# Designing a nanobody against a Cohaesibacter Tat pathway signal sequence domain protein

The nanobody covers a patch of β-strands and adjoining loops on its target, a Tat pathway signal sequence domain protein from Cohaesibacter. Methionines, phenylalanines and a proline lie there among charged side chains. All structures and binding effects described here are inferred by computation, not observed in experiments.

Target sequence: MRTLIFSTVVSCLTLIQPALAQQGGSLDLELNNSVQHDGVCRLSFMVRNGLTVPVKDVGLEVVLLNKDGLAQDFMMLRTGELIKGKRRVRQFDLPDVSCGDIGEILINDVADCQGEGLSPANCLAVLSASSRTSIKLGL

Starting nanobody: QVQLVESGGGLVQPRGSLRLSCAASGFTFRFFATSWYRQAPGKEREMVSTIYPFRNSTNYSDSVKGRFTISRDNAKNTVYLHMNSLKPEDTAVYYCNAWDNIDNPWGQGTQVTVSS

Predicted structure:
Amino acid sequence: MRTLIFSTVVSCLTLIQPALAQQGGSLDLELNNSVQHDGVCRLSFMVRNGLTVPVKDVGLEVVLLNKDGLAQDFMMLRTGELIKGKRRVRQFDLPDVSCGDIGEILINDVADCQGEGLSPANCLAVLSASSRTSIKLGL
Amino acid sequence: QVQLVESGGGLVQPRGSLRLSCAASGFTFRFFATSWYRQAPGKEREMVSTIYPFRNSTNYSDSVKGRFTISRDNAKNTVYLHMNSLKPEDTAVYYCNAWDNIDNPWGQGTQVTVSS
Repeated sequence: MRTLIFSTVVSCLTLIQPALAQQGGSLDLELNNSVQHDGVCRLSFMVRNGLTVPVKDVGLEVVLLNKDGLAQDFMMLRTGELIKGKRRVRQFDLPDVSCGDIGEILINDVADCQGEGLSPANCLAVLSASSRTSIKLGL
Repeated sequence: QVQLVESGGGLVQPRGSLRLSCAASGFTFRFFATSWYRQAPGKEREMVSTIYPFRNSTNYSDSVKGRFTISRDNAKNTVYLHMNSLKPEDTAVYYCNAWDNIDNPWGQGTQVTVSS
């Protein structure tokens, strides 16, 4: 009587969690205000570094969508230096654009994320977006 | 560090043409809007033209529309202003401005003089 022993290899999947995701930290981006001035639409972003490390810069590829939801252009929004735990206002000026023609700003990608242990992928994973204006800020 | 350098200014006769160049280092025009401004003696600096990066969307002030053309060459990292049918009122220092959302740097300017 031959007993067949089936060895089941249970692969132990180790959860490799980035330190940033495990701490629940976030990069917070809020479209805080819009002001029309002489053919320039000035957008004010409130940016908060909720991470455990300083950020030297975040480069966001953004898309301007009109009120009909149609893509108008792609541009880079840069945050500049984000001191740990601090909020900072950054202005994003759109020359020859009417603020009233913008329906949404879509964050299409994180193109660059500079800081110790930071990458575009892990910065995207912790990015939070909101708006206090009639212009939507989407992920 | 971002630097913008304008060139191509000079003295030109009415109805003449010039091409201005704005060359960048430490920066790429591919992802940012770029504008030409001008400032005539005793006047406020005024926007002349703007080019957007992806669709190359362009705008012109009414005073230059149909005479000036803005363009970008990503391989040379340069923005141009082709100026045709020049008039004495086009006499000004012309400035390049990059909308990089940090410093929004300016070039030093290039003088265009259209003789009267």

Residues are numbered sequentially along each chain, not by an antibody scheme. At the start, the binder's first complementarity-determining region (CDR1) sits on target M76, CDR2 spans target D73 to M75 and P95 to V97, and CDR3 reaches target R78, F92, D93 and P95. Each variant is made from, and compared with, the best design so far, called the parent sequence.

1. F31V + S35Y, both in CDR1, is predicted to weaken binding. Valine still touches target M76 but lacks the backbone hydrogen bond that phenylalanine makes with it. The new tyrosine rests against target P95, yet the nanobody shifts, and its F32 and A33 lose their contacts. Either mutation could be responsible.

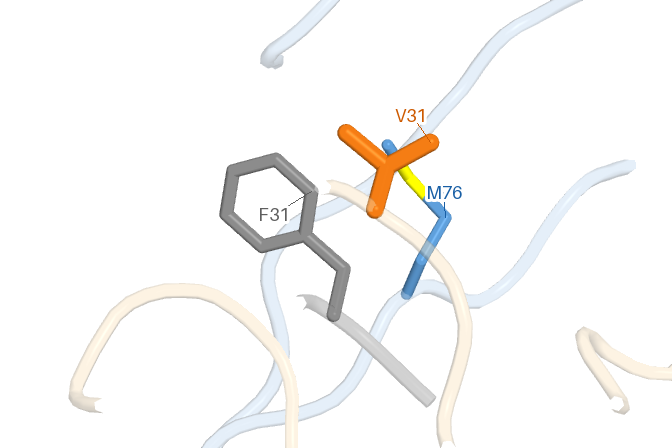
F31V beside target M76, with the old side chain in gray, the new one in orange and the target in blue. The close-ups each come from a single predicted structure, whose polar contacts are dashed; only those that persist from model to model count as bonds in the text.

2. Y52F, in CDR2, lowers predicted affinity. Tyrosine lies against target D73, M75, P95 and V97 and hydrogen-bonds to the P95 backbone, whereas phenylalanine keeps only the packing with M75 and P95. Binder F54 and N59 also lose hydrogen bonds, suggesting that this one hydroxyl helps position the loop.

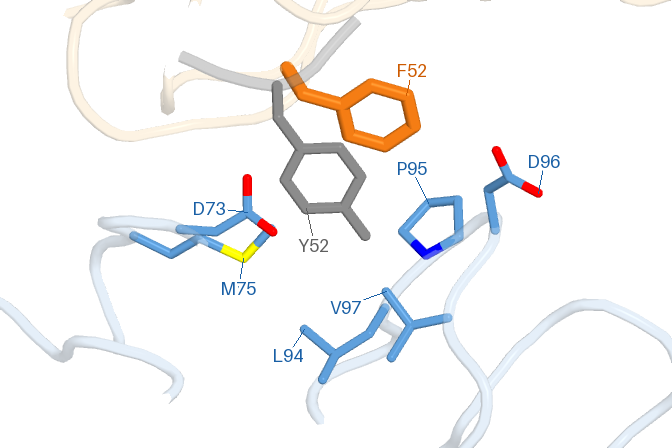
Y52F among target D73, M75, P95 and V97.

3. With T50N + W99F, predicted affinity is much lower. In the parent sequence, T50 of CDR2 touches target P95 and hydrogen-bonds to D96, while W99 of CDR3 covers target D93 and P95. Neither replacement keeps a lasting contact, so the likely cost is a looser hold around the proline from both loops.

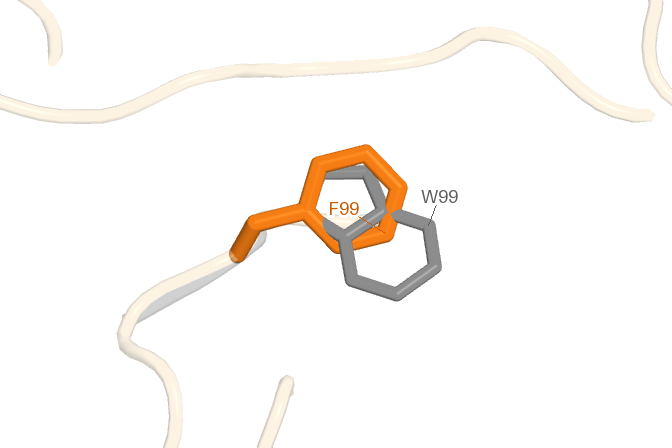
W99F, with the parent binder overlaid on the new pose and no target residue near enough to draw.

4. T50I + Y52V is predicted to weaken binding greatly. Isoleucine still meets target P95 but cannot supply threonine's hydrogen bond to D96. Valine, far shorter than tyrosine, only grazes the target, and binder N59 loses D96 too. Two aliphatic side chains seem ill suited to this partly acidic surface.

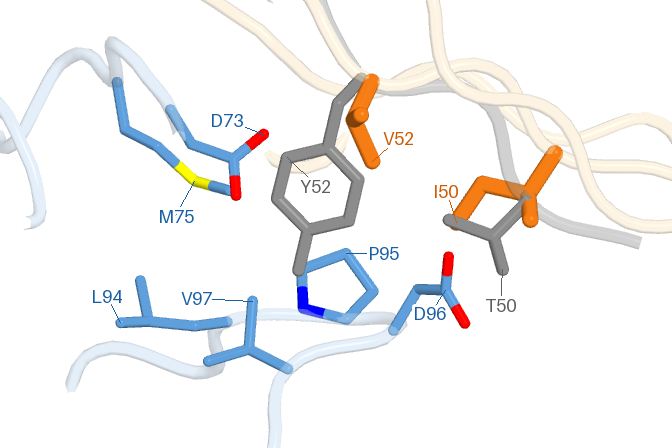
T50I + Y52V near target D73, M75, P95 and D96.

5. P53D, in CDR2, sharply lowers predicted affinity. Proline rests on target M75, while the aspartate variant cannot be placed reliably on the target. Losing proline's rigidity may loosen the loop, and a negative charge may be unwelcome near target D73.

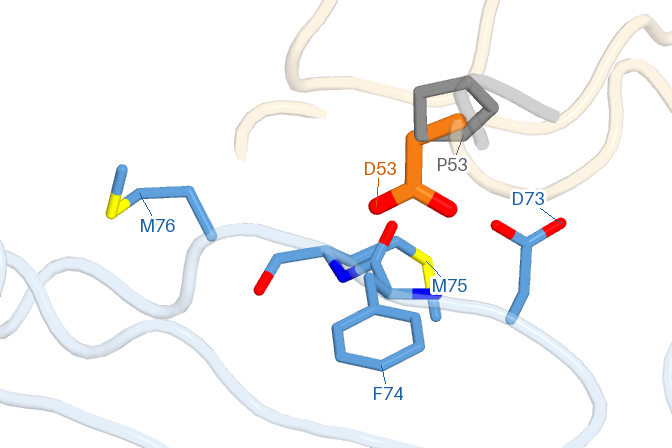
P53D overlaid on the parent pose, beside target D73, F74, M75 and M76.

6. F32Y + F54S is predicted to strengthen binding, and both mutations enter the parent sequence. In CDR1, tyrosine keeps target M76 but gives up R78. In CDR2, serine gives up target F74 but keeps the backbone hydrogen bond to D73. The benefit may arise elsewhere, since binder F31 now reaches target E61 and binder I102 reaches target T79 and G80. Neither mutation can be credited alone.

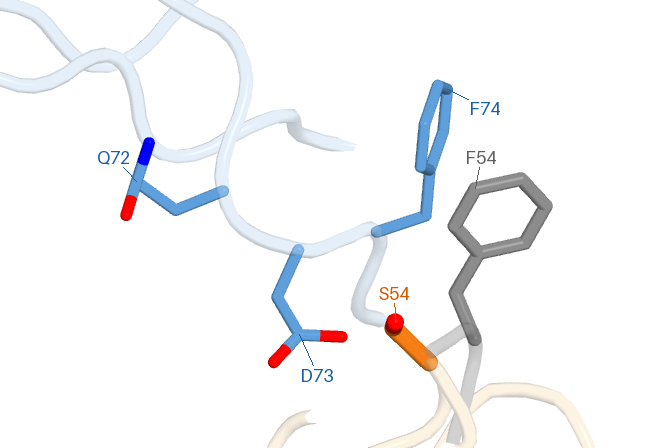
F54S beside target Q72, D73 and F74.

7. Predicted affinity is much lower for Y32D + Y52R. Binder residue 32 moves from target M76 to F92, and arginine merely brushes target P95 in place of tyrosine's broad packing and hydrogen bond. Binder F31 also loses its backbone bond to target M76. Both loops are disturbed, so the loss cannot be assigned to one mutation.

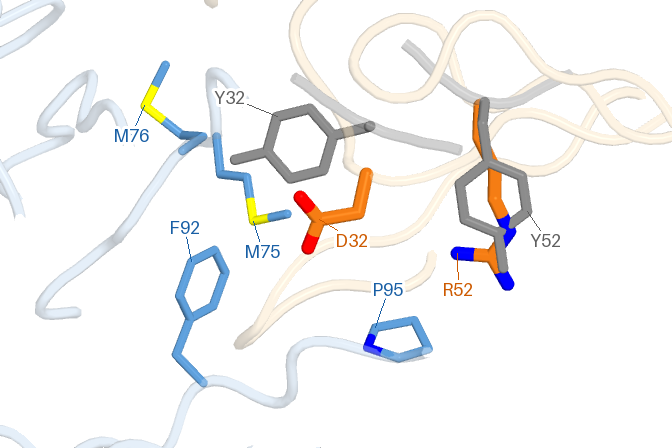
Y32D + Y52R near target M75, M76, F92 and P95, with the parent binder overlaid on the new pose.

8. F31K + Y52E is predicted to weaken binding severely. The two rings normally share target M75 and extend to M76 and P95, respectively; without them, no dependable bound arrangement emerges. Lost packing is a plausible cause, as is repulsion between the new glutamate and target D73 and D96.

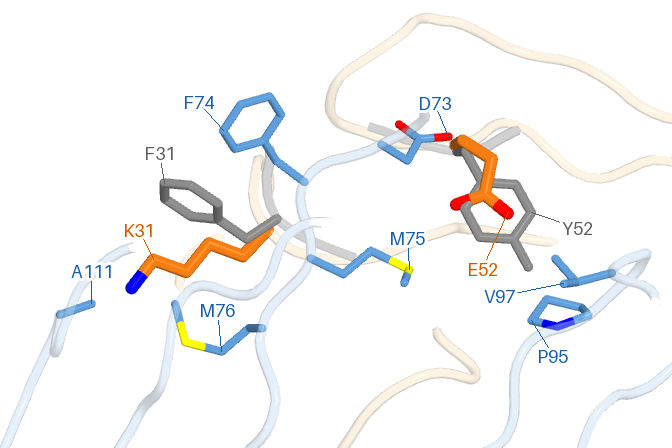
F31K + Y52E overlaid on the parent pose, near target D73, M75, M76 and P95.

9. N101G, in CDR3, gives a large drop in predicted affinity. In the parent sequence, asparagine hydrogen-bonds to the backbone of target R78 and Q91 and lies against R78 and F92. Glycine scarcely reaches them, and the salt bridge from binder D100 to target R78 disappears. The asparagine probably anchors its neighbors as well as itself.

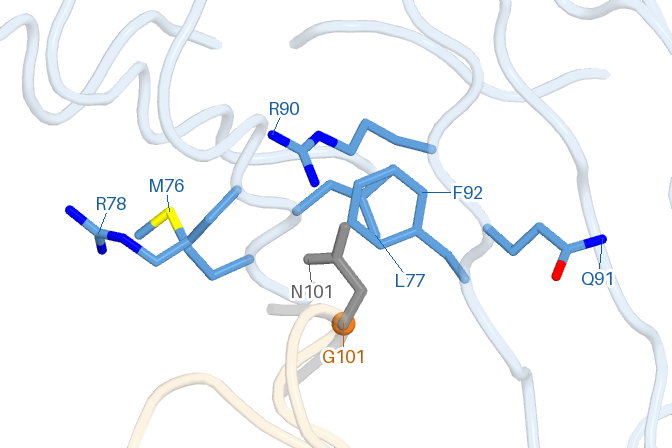
N101G beside target R78, Q91 and F92.

10. F31Y raises predicted affinity and is carried forward. Tyrosine preserves the packing against target E61, M75 and M76 and the backbone bond to M76, while adding a hydrogen bond to E61. A hydroxyl is a good donor to a carboxylate, and this addition apparently outweighs the lost contact between binder A33 and target P95.

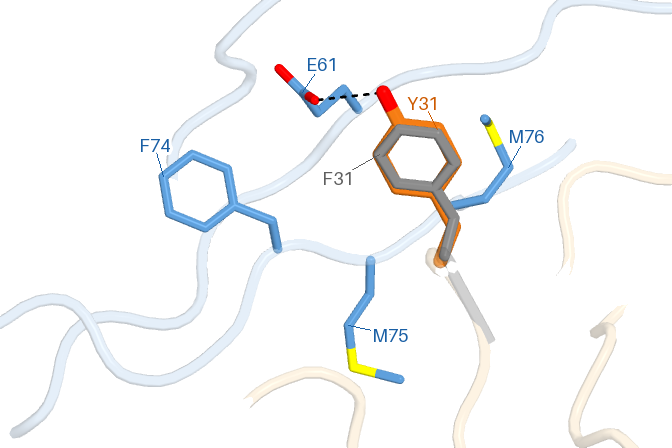
F31Y beside target E61, M75 and M76.

11. Y52R + R55G is predicted to strengthen binding and becomes the parent sequence. Arginine trades tyrosine's contacts with target M75, P95 and V97 for salt bridges to D73 and D96 and a hydrogen bond to the D96 backbone. Binder residue 55 has no lasting contact before or after. Y52R also appears in variant 7, so its value seems to depend on context: glycine may let CDR2 adjust, or the different CDR1 may matter.

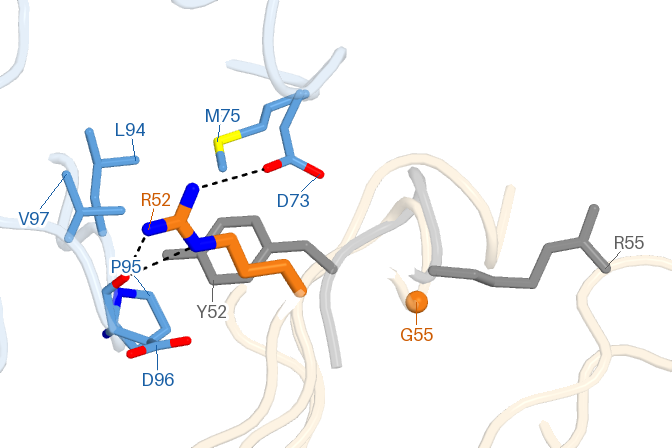
Y52R + R55G with target D73, M75, P95 and D96.

12. With Y31K + D103G, predicted affinity falls steeply. Lysine forms a salt bridge to target E61 but loses tyrosine's hold on M75 and M76. In CDR3, glycine removes a salt bridge to target R78, and the nanobody changes position. A new charge pair evidently does not make up for these combined losses.

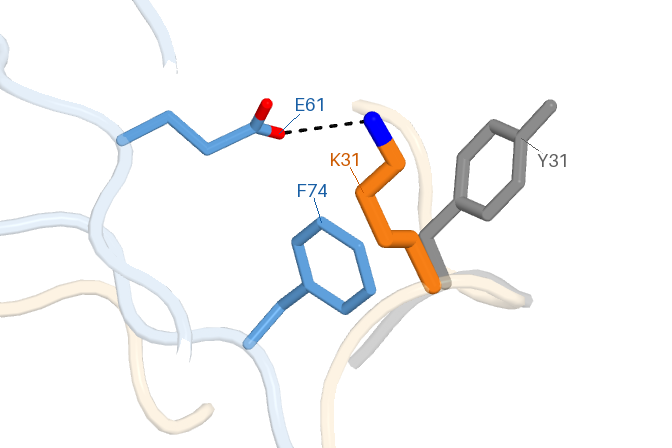
Y31K near target E61 and F74, with the parent binder overlaid on the new pose.

13. Y31F + P53R is predicted to weaken binding greatly. Phenylalanine still packs but lacks the hydrogen bonds to target E61 and M76. Arginine meets target F74 instead of D73 and M75, while binder S54 and S57 each lose a hydrogen bond. Undoing variant 10 probably costs something, and replacing proline may also distort CDR2.

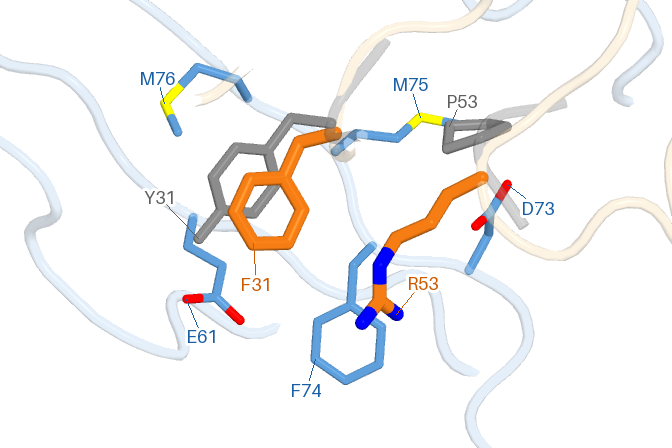
Y31F + P53R among target E61, D73, F74, M75 and M76.

14. D100N + N101Y leaves predicted affinity much lower. Binder residue 100 loses its charge and its salt bridge to target R78, turning to F92 and D93. Tyrosine finds no stable contact to replace asparagine's bond to the R78 backbone, and binder I102 leaves target T79, G80 and R90. CDR3 appears to lose its seat.

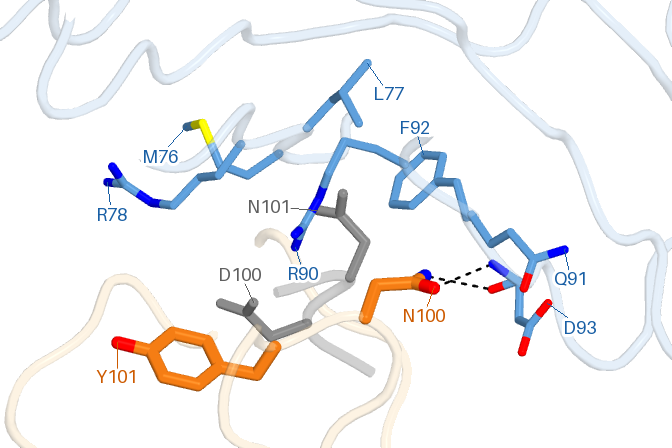
D100N + N101Y near target R78, R90, F92 and D93.

15. Predicted affinity is lower with Y31W + R52F. Tryptophan retains the backbone bond to target M76 but not the hydrogen bond to E61. Phenylalanine lies against target D73, M75, P95 and V97, without arginine's salt bridges. Both rings find packing, which suggests that the missing polar interactions account for the loss.

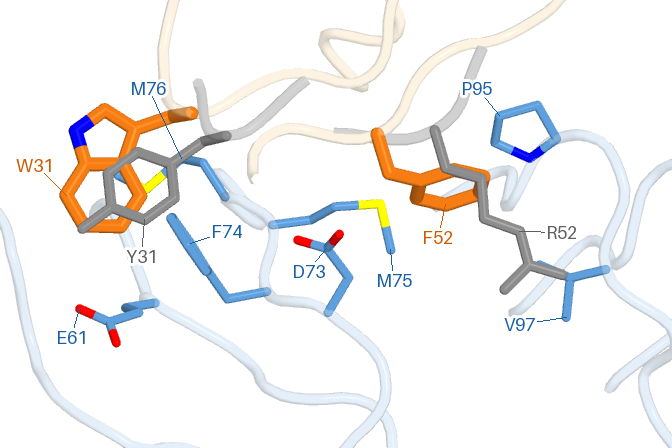
Y31W + R52F among target E61, D73, M75, M76 and P95.

16. S54Y + N101L is predicted to weaken binding. Tyrosine exchanges serine's hydrogen bonds to target D73 for packing against D73 and F74. Leucine is close to asparagine in size but has no side-chain amide, and it loses target R78 and F92. Binder D100 also leaves R78 and approaches target D93, where like charges may repel.

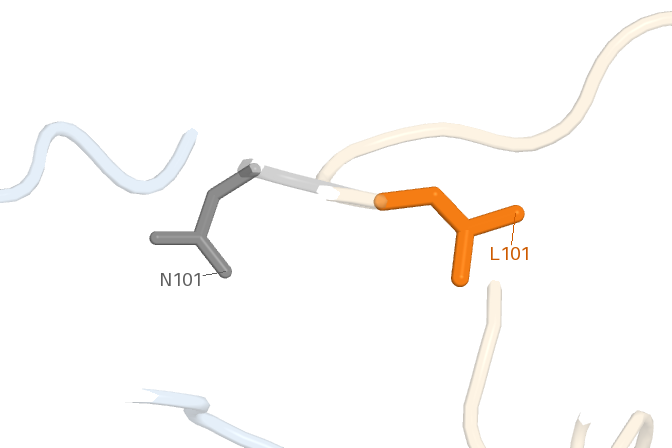
N101L, with the parent binder overlaid on the new pose and no target residue within drawing range.

17. S57F + W99R sharply reduces predicted affinity. In CDR2, phenylalanine cannot make serine's hydrogen bond to target D96. Tryptophan's broad contact with target V40, D93 and P95 shrinks to a glancing one between arginine and D93, with no salt bridge. Placing an opposite charge nearby does not ensure that a pair forms.

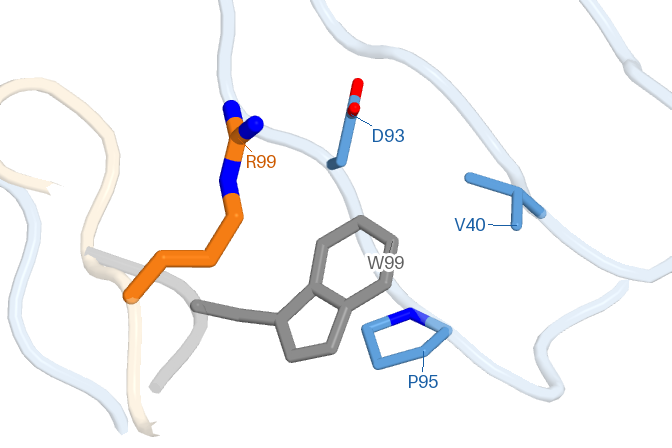
W99R beside target V40, D93 and P95.

18. N59D + W99A is predicted to weaken binding severely. The variant has no reliable pose, so any explanation rests on the parent's contacts. Alanine removes the ring that covers target V40, D93 and P95, while aspartate brings a negative charge to a CDR2 position touching target D96.

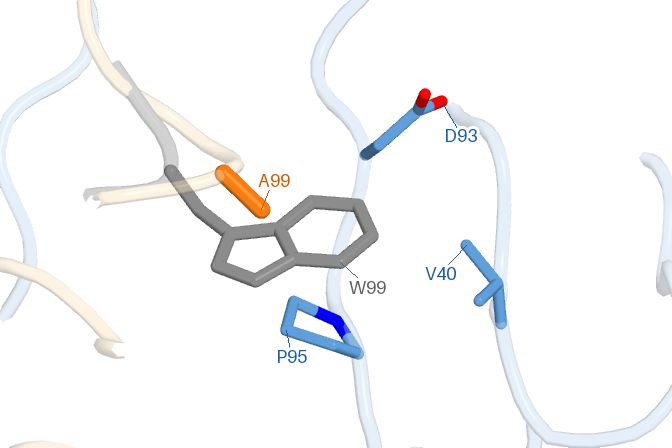
W99A overlaid on the parent pose, beside target V40, D93 and P95.

The best design overall is variant 11, which differs from the start by F31Y + F32Y + Y52R + F54S + R55G. Its predicted affinity is much higher than that of the starting nanobody, and its interface is modelled with confidence.

Final nanobody: QVQLVESGGGLVQPRGSLRLSCAASGFTFRYYATSWYRQAPGKEREMVSTIRPSGNSTNYSDSVKGRFTISRDNAKNTVYLHMNSLKPEDTAVYYCNAWDNIDNPWGQGTQVTVSS

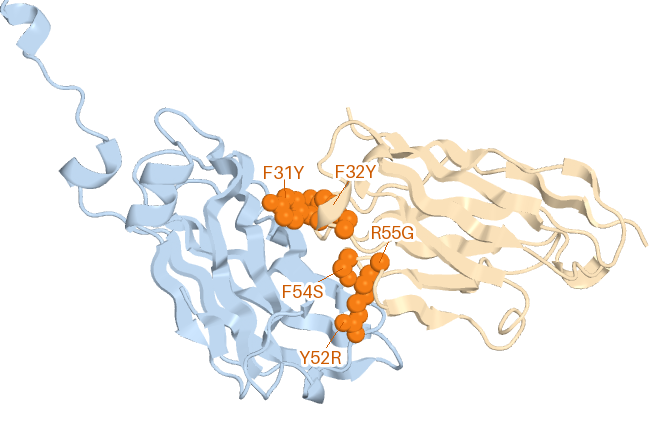
The whole final complex, with the target in pale blue, the binder in pale orange and side chains that differ from the start as orange spheres.

Against this target, the predictions favor a binder that combines packing with well-placed polar groups in all three loops. In CDR1, position 31 does best as tyrosine, which covers target M75 and M76 and hydrogen-bonds to E61, while binder Y32 adds contact with M76. In CDR2, position 52 favors a long side chain able to donate hydrogen bonds: tyrosine or, in the context that includes G55, an arginine bridging target D73 and D96. Proline suits position 53, and serines at 54 and 57 bond to the same two aspartates. In CDR3, the favored arrangement has W99 over target V40, D93 and P95, N101 bonded to the backbone of target R78, I102 against the adjoining target loop, and D100 and D103 paired with the charge of R78.

The predictions argue most directly against aspartate at binder position 53, glycine at 101 and phenylalanine at 52, each tested alone. Paired mutations also caution against replacing W99, removing the ring at 31, neutralizing the CDR3 aspartates, or adding acidic side chains near target D73 and D96.